User: What is the target, and where is its site?

Model: It is a bacterial molybdopterin synthase sulfur carrier subunit. The site spans its C-terminal tail and neighboring strands, loops and helices. All structures and binding effects here come from computation and have not been tested experimentally.

User: The target sequence is: MNNTVTLRYFAQLAEQRGCHTEQVELHPGQRAEELYRQLQQRYRFSLDQEILRPAVNGVYTTWDQELQAGDEIAFIPPVAGG

The starting antibody Fv is: VH: QVQLQESGPGLVKPSETLSLTCTVSGGSISNPNADWGWIRQPPGKGLEWIGSINASRTTRYNPSLKSRVTISVDTSKNQFSLKMNSMTAADTAVYYCARYELKIYFDPDKVTIEQGEYWGQGTLVTVSS VL: QSALTQPPSVSGAPGQRVAISCTGSSALIGPGNYVHWYQQLPRTAPKLLIYGNSNRASGVPDRFSGSQSGTSASLVITGLQPEDEADYFCQSSEIKIAYVVFGTGTKVTVL

Structure prediction before any mutation:
Amino acid sequence: MNNTVTLRYFAQLAEQRGCHTEQVELHPGQRAEELYRQLQQRYRFSLDQEILRPAVNGVYTTWDQELQAGDEIAFIPPVAGG
Amino acid sequence: QVQLQESGPGLVKPSETLSLTCTVSGGSISNPNADWGWIRQPPGKGLEWIGSINASRTTRYNPSLKSRVTISVDTSKNQFSLKMNSMTAADTAVYYCARYELKIYFDPDKVTIEQGEYWGQGTLVTVSS
Amino acid sequence: QSALTQPPSVSGAPGQRVAISCTGSSALIGPGNYVHWYQQLPRTAPKLLIYGNSNRASGVPDRFSGSQSGTSASLVITGLQPEDEADYFCQSSEIKIAYVVFGTGTKVTVL
Repeated sequence: MNNTVTLRYFAQLAEQRGCHTEQVELHPGQRAEELYRQLQQRYRFSLDQEILRPAVNGVYTTWDQELQAGDEIAFIPPVAGG
Repeated sequence: QVQLQESGPGLVKPSETLSLTCTVSGGSISNPNADWGWIRQPPGKGLEWIGSINASRTTRYNPSLKSRVTISVDTSKNQFSLKMNSMTAADTAVYYCARYELKIYFDPDKVTIEQGEYWGQGTLVTVSS
Repeated sequence: QSALTQPPSVSGAPGQRVAISCTGSSALIGPGNYVHWYQQLPRTAPKLLIYGNSNRASGVPDRFSGSQSGTSASLVITGLQPEDEADYFCQSSEIKIAYVVFGTGTKVTVL
């Protein structure tokens, strides 16, 4: 059973991580906020969650979104218009 | 094709409250990848962002205006609105509503973002006695 | 209050190249804090031209290009045409609270 999500790194996060995509283990009930904090601490991402927006499977969501195995998740910095 | 139309008074007295409404057609105010914003431009001057609201009803405001601005959504009318208290002559401007749309593509080796936007034609609001 | 500074005006003859700078603090321009560009034709609403430093919005000709380096961004117009006569604004977001800041604006005149 594959309990992983696919990280899709964009912009500075891709630069800081050194890749555009990776599989990451999903913990039971893990939310987008918890996953980002884990990755930020591990890879020393410079962007705080307050300026990012999570997107799951190409759709903006909220930080309390519970993730599912097989989800593709990205963290999007401010776009035009905020 | 999405269209935006501002409506509201063209003249507001000093110290009173401005109320503007933006009516959205050709698309849903509830689109999760769309943000809805208000921007103003004093005659002959630059653009000033007022604030925005997203599908989750999260608002963001220009810090210099935050104490007197409220942006809200009425999904039953497919509209979003601006309320600005305590108007002064310095608030005379063309007020625009705008929709920011985001398309996110997960290609095999990268994330690609396409951004589109739509603006209303603007409405002049004059603050005068 | 944070500002994005642009030259008040630039000009060029048809077919020439013009460049518009946009400078700001590291809170406004830098890694992960992208610059966007708007074109505003006379008596019209602004139109998104470039987003994410260098991506052209739909329908924007390839003679428009954007770039970012350090705390500066640049919009370049090559093959300048009479219809490019407009005001141009850069835009970014302040990184702590993600509020939107527009640049001071640049009038492009086609001679």

How do they meet?

Model: Numbering is sequential along each chain, with H: and L: marking the antibody's heavy and light chains and target residues unprefixed. CDR-H3 reaches across R8, F10, G58 and Y60, while both chains surround the tail from P78 to G81.

User: The first candidate is H:Y100W+H:V111A. Good idea or bad idea for binding?

Model: Good idea: predicted affinity rises sharply, making this the current lead. Both sit in CDR-H3. Tryptophan keeps tyrosine's contact with G81 and adds A80, while alanine still meets R8 and F10. L:Y34 also gains a hydrogen bond to A11's backbone. This pair alone cannot apportion the credit.

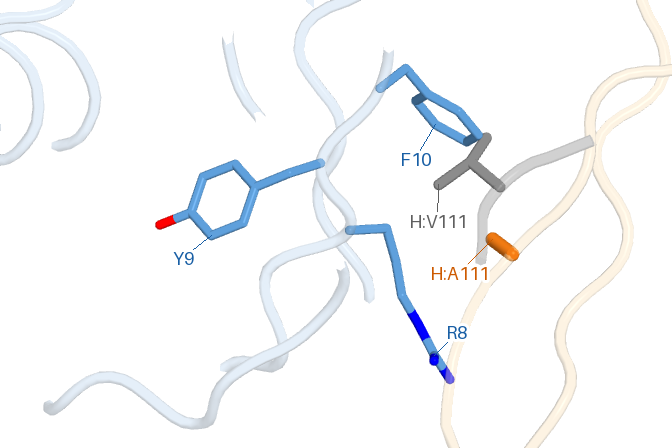
H:V111A beside R8, Y9 and F10, with the old side chain gray, the new one orange and target residues blue. Here and below, any dashes link polar atoms that lie close in one sampled model; some don't hold up in repeat predictions, and the text doesn't count them.

User: Does binding get worse or better with L:S93L?

Model: Worse, the model predicts. Serine and leucine both touch P78 from CDR-L3, but L:Y34 loses its bond to A11. The extra bulk may crowd this spot.

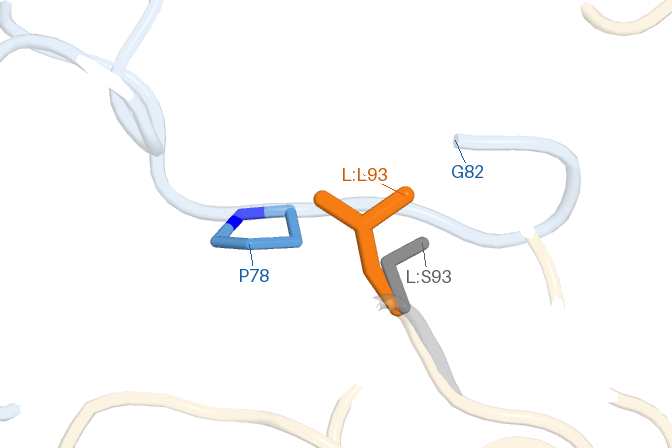
L:S93L near P78 and G82, with the old binder overlaid on the new pose.

User: Does H:F106Y+L:G32M leave binding intact?

Model: No, it is predicted to impair binding. In CDR-H3, tyrosine gains a hydrogen bond to G58's backbone but gives up phenylalanine's N57 contact. In CDR-L1, methionine reaches L47 and I51, whereas glycine only skims A11, Q12 and P77. The L:Y34 bond and L:S93's contact with P78 disappear. Either substitution could be responsible.

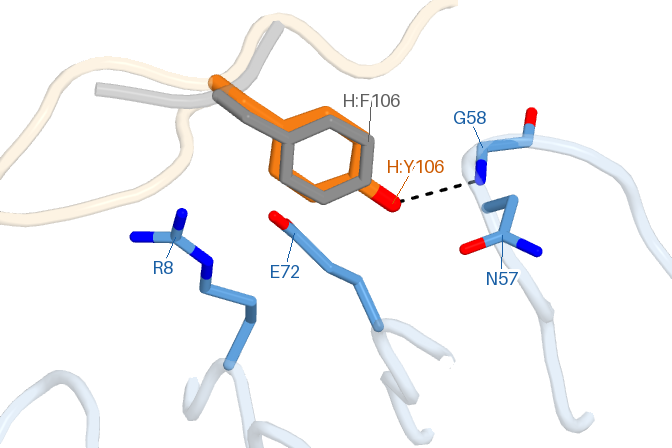
H:F106Y with R8, N57, G58 and E72.

User: True or false: with H:D107G, the antibody binds less well than the current lead.

Model: False; it is predicted to bind better and becomes the current lead. This CDR-H3 residue bonds to R8 through its own backbone, which glycine still does. L:Y34 loses its A11 bond here too, so that bond seems dispensable. The contacts do not explain the gain, though glycine may ease the loop's turn.

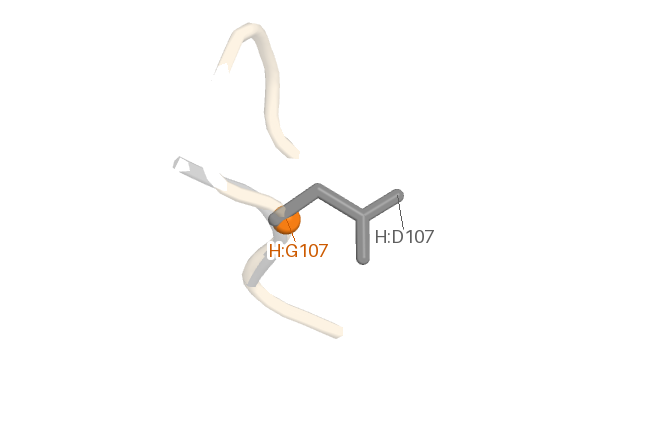
H:D107G, with no target residue near enough to be drawn.

User: Is H:R60H+H:L102Y a good or bad idea?

Model: Bad idea; predicted binding drops. In CDR-H2, arginine grazes G82, and histidine only grazes E50 and I51. In CDR-H3, tyrosine keeps leucine's Y60 contact and trades I76 for V79. Despite new contacts elsewhere, H:Q115 loses V79 and its A80 hydrogen bond, and H:D109 loses its backbone bond to T21.

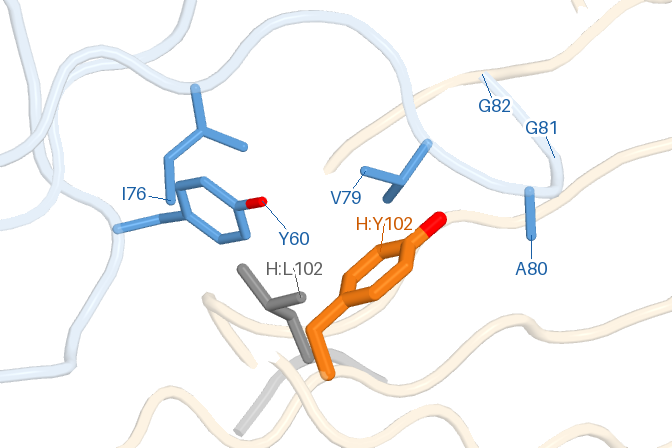
H:L102Y amid Y60, I76 and V79 through G82.

User: Worse or better with H:L102Y alone?

Model: Worse, according to the prediction. Tyrosine adds a bond to G81's backbone, yet the same H:Q115 and H:D109 contacts vanish. It is enough by itself to cause a decline, perhaps because its ring disturbs the tail's seating.

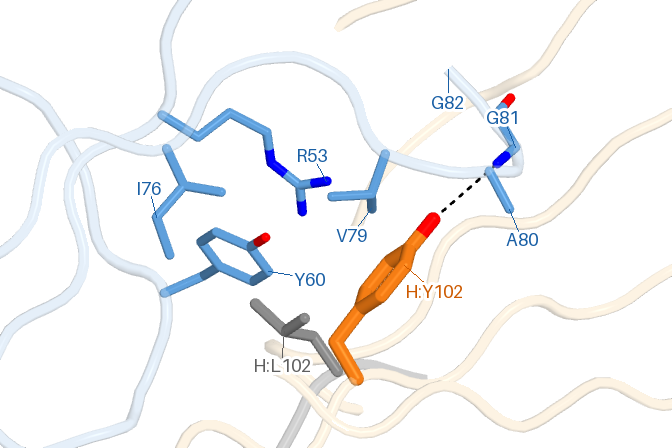
H:L102Y alone, with R53, Y60, I76 and V79 through G82.

User: Does H:L102I preserve binding?

Model: Yes, and it improves it in the model, so this is now the current lead. Isoleucine also keeps Y60 and trades I76 for V79, but H:Q115 holds on and H:I113 picks up I76. A compact branched side chain seems to suit this hydrophobic patch.

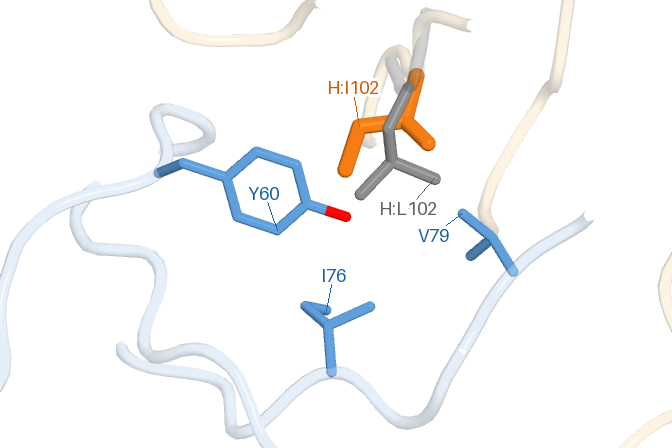
H:L102I against Y60, I76 and V79.

User: True or false: H:S56T weakens binding relative to the current lead.

Model: False; predicted binding is about equal, so the lead stays. Serine and threonine both just brush T62 from CDR-H2, leaving the added methyl little to do.

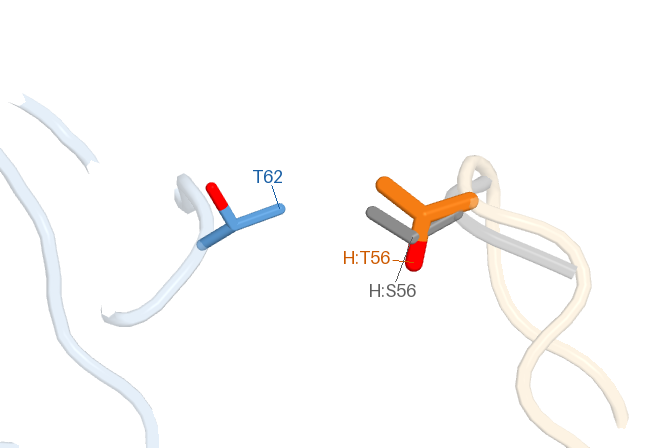
H:S56T next to T62.

User: L:G32K, good idea or bad?

Model: Bad; computed binding falls. Glycine lies lightly against Q12 and L47, whereas lysine rests on L47 and forms a salt bridge with D48. However, L:Y34 loses A11, L:S93 loses P78, and H:I102 swaps V79 for I76. A long side chain here may shift the surrounding loops.

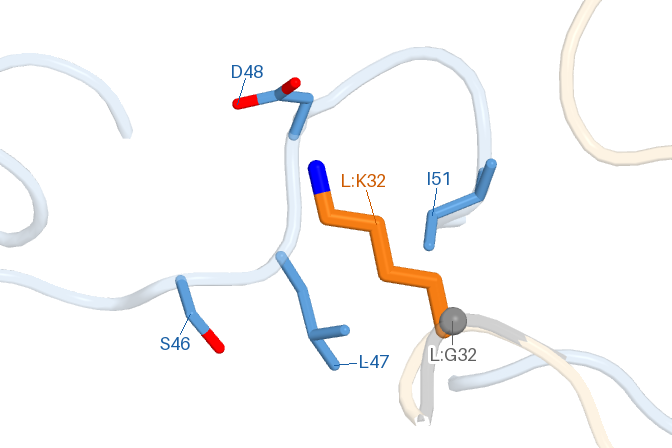
L:G32K near S46, L47, D48 and I51, with the old binder superimposed on the new pose.

User: Does H:N54F make binding worse or better?

Model: Most likely neither, by the prediction, and it is not kept. Asparagine in CDR-H2 hardly reaches R53, while phenylalanine lies against it. H:R60 meanwhile exchanges its G82 contact for a bond to E50's backbone, so gains and losses may cancel.

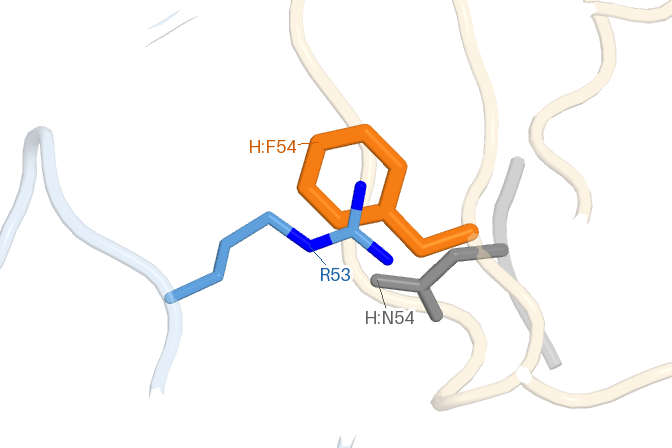
H:N54F beside R53.

User: Does binding survive H:N54D+H:I104T?

Model: No, predicted binding is far worse, and the model finds no reliable arrangement, so the new contacts are unknown. In the lead, H:N54 skims R53 and H:I104, in CDR-H3, covers G58. A smaller, polar threonine might cover that spot poorly, but the aspartate cannot be ruled out.

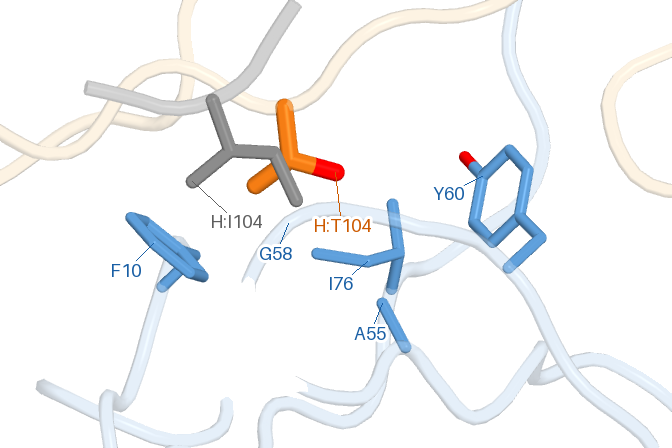
H:I104T with F10, A55, G58, Y60 and I76.

User: True or false: H:F106V binds less well than the current lead.

Model: True, as modeled. Phenylalanine spans R8, N57, G58 and E72, while valine makes only glancing contact with R8 and E72. It is probably too short to cover this surface.

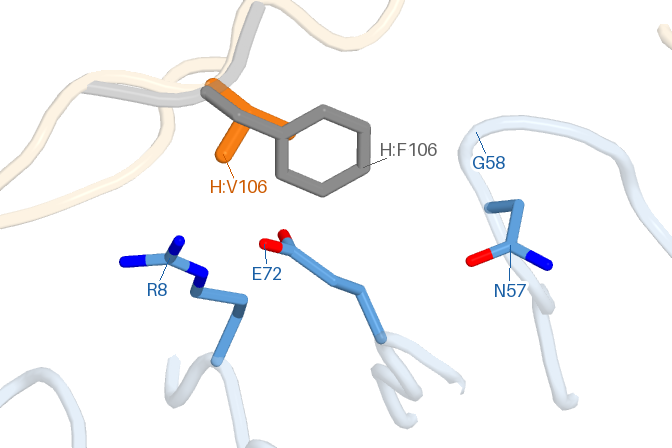
H:F106V with R8, N57, G58 and E72.

User: Is L:S93D a good idea or a bad one?

Model: Neither, really. Predicted binding holds steady, and the lead stays. Aspartate meets P78 as serine does, though L:V100 loses G81. Given leucine's result, this position seems to tolerate a short polar group better than a bulky hydrophobic one.

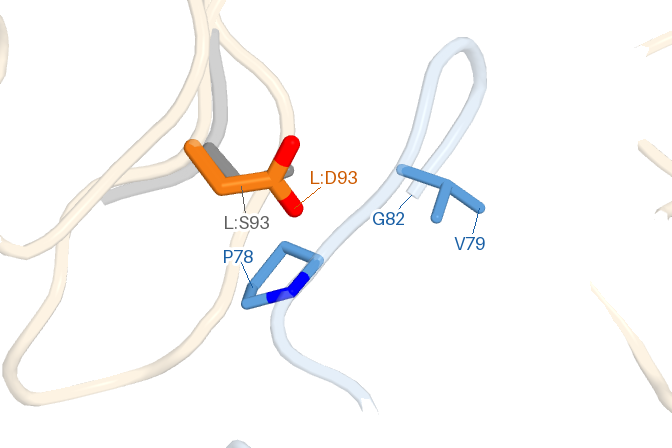
L:S93D near P78, V79 and G82.

User: Worse or better with H:S56Y+L:Q91V?

Model: Neither is expected, so the pair is not carried forward. Where serine only brushes T62, tyrosine lies along Y60, T61 and T62 and bonds to Y60's backbone. In CDR-L3, valine forfeits glutamine's bond to G81's backbone and has no lasting target contact. The effects may offset each other.

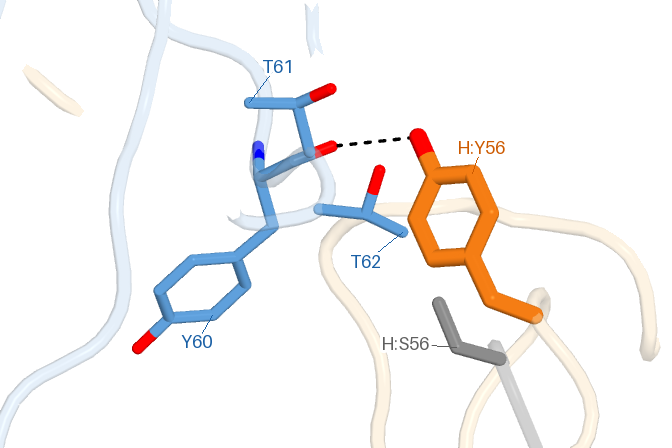
H:S56Y alongside Y60, T61 and T62.

User: Does the reversion H:A111V leave binding intact?

Model: No, modeled binding suffers. Both residues touch R8 and F10, but with valine H:D109 loses its T21 bond, even as H:F106 gains A74. Alanine may let the loop settle closer, and plausibly contributes to the first candidate's gain.

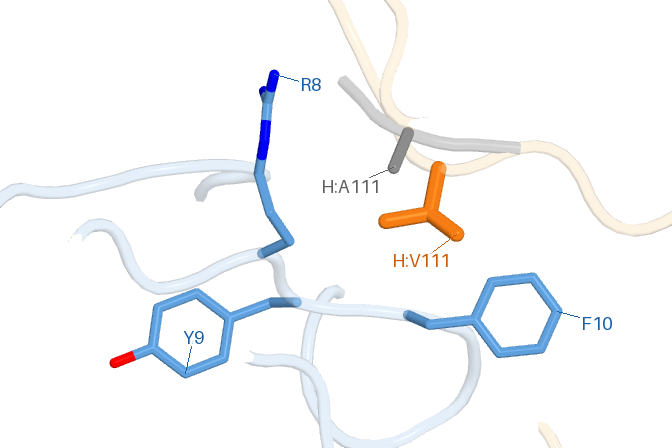
H:A111V beside R8, Y9 and F10.

User: True or false: with H:Q115W, binding falls below the current lead's.

Model: True, it is predicted to bind less well. Glutamine in CDR-H3 touches V79 and A80 and bonds to A80's backbone; tryptophan retains only V79. H:S52 gains a bond to G81, but L:H36 and L:Q91 lose their bonds to the tail and L:L48 loses A80. The large ring probably displaces the tail.

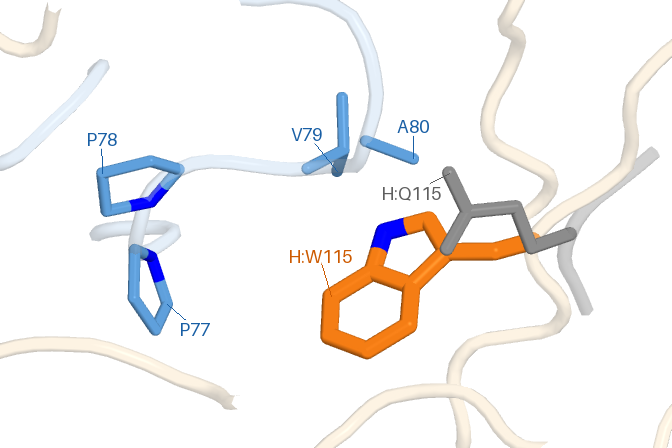
H:Q115W against P77, P78, V79 and A80.

User: Which design is best overall?

Model: The one carrying H:Y100W+H:L102I+H:D107G+H:V111A, all in CDR-H3. It is predicted to bind far better than the start, with a confidently modeled interface.

Its sequences are: VH: QVQLQESGPGLVKPSETLSLTCTVSGGSISNPNADWGWIRQPPGKGLEWIGSINASRTTRYNPSLKSRVTISVDTSKNQFSLKMNSMTAADTAVYYCARWEIKIYFGPDKATIEQGEYWGQGTLVTVSS VL: QSALTQPPSVSGAPGQRVAISCTGSSALIGPGNYVHWYQQLPRTAPKLLIYGNSNRASGVPDRFSGSQSGTSASLVITGLQPEDEADYFCQSSEIKIAYVVFGTGTKVTVL

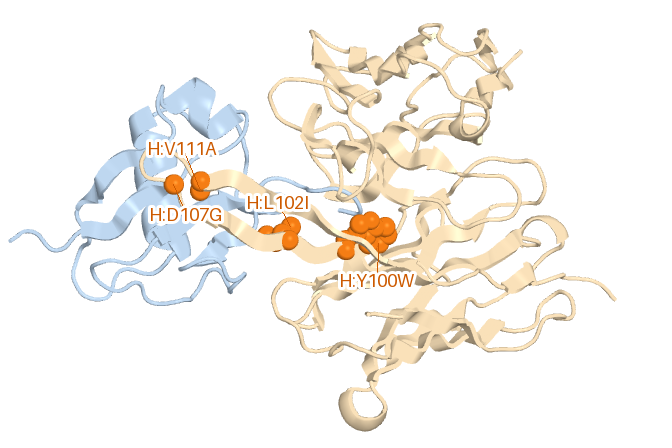
The whole final complex, with the target pale blue, the binder pale orange and side chains that differ from the start as orange spheres.

User: What does this target want from a binder?

Model: The predictions favor a snug hold on the tail, with polar H:Q115, L:H36 and L:Q91 bonding to the backbone of A80 and G81. H:W100 lies alongside, though its own benefit is never isolated. They also favor compact, hydrophobic H:I102 against Y60 and V79, aromatic H:F106 across R8, N57, G58 and E72, and small residues at H:107 and H:111. H:I104 over G58, H:I113 on F10 and I76, and H:D35's salt bridge with R53 persist from the start.

H:56 appears tolerant, while L:93 accepts serine or aspartate. The predictions disfavor large rings at H:102 and H:115, leucine at L:93, long side chains at L:32, valine at H:106 and, most strongly, H:N54D+H:I104T together. A new hydrogen bond or salt bridge does not appear to help when it costs existing contacts around the tail.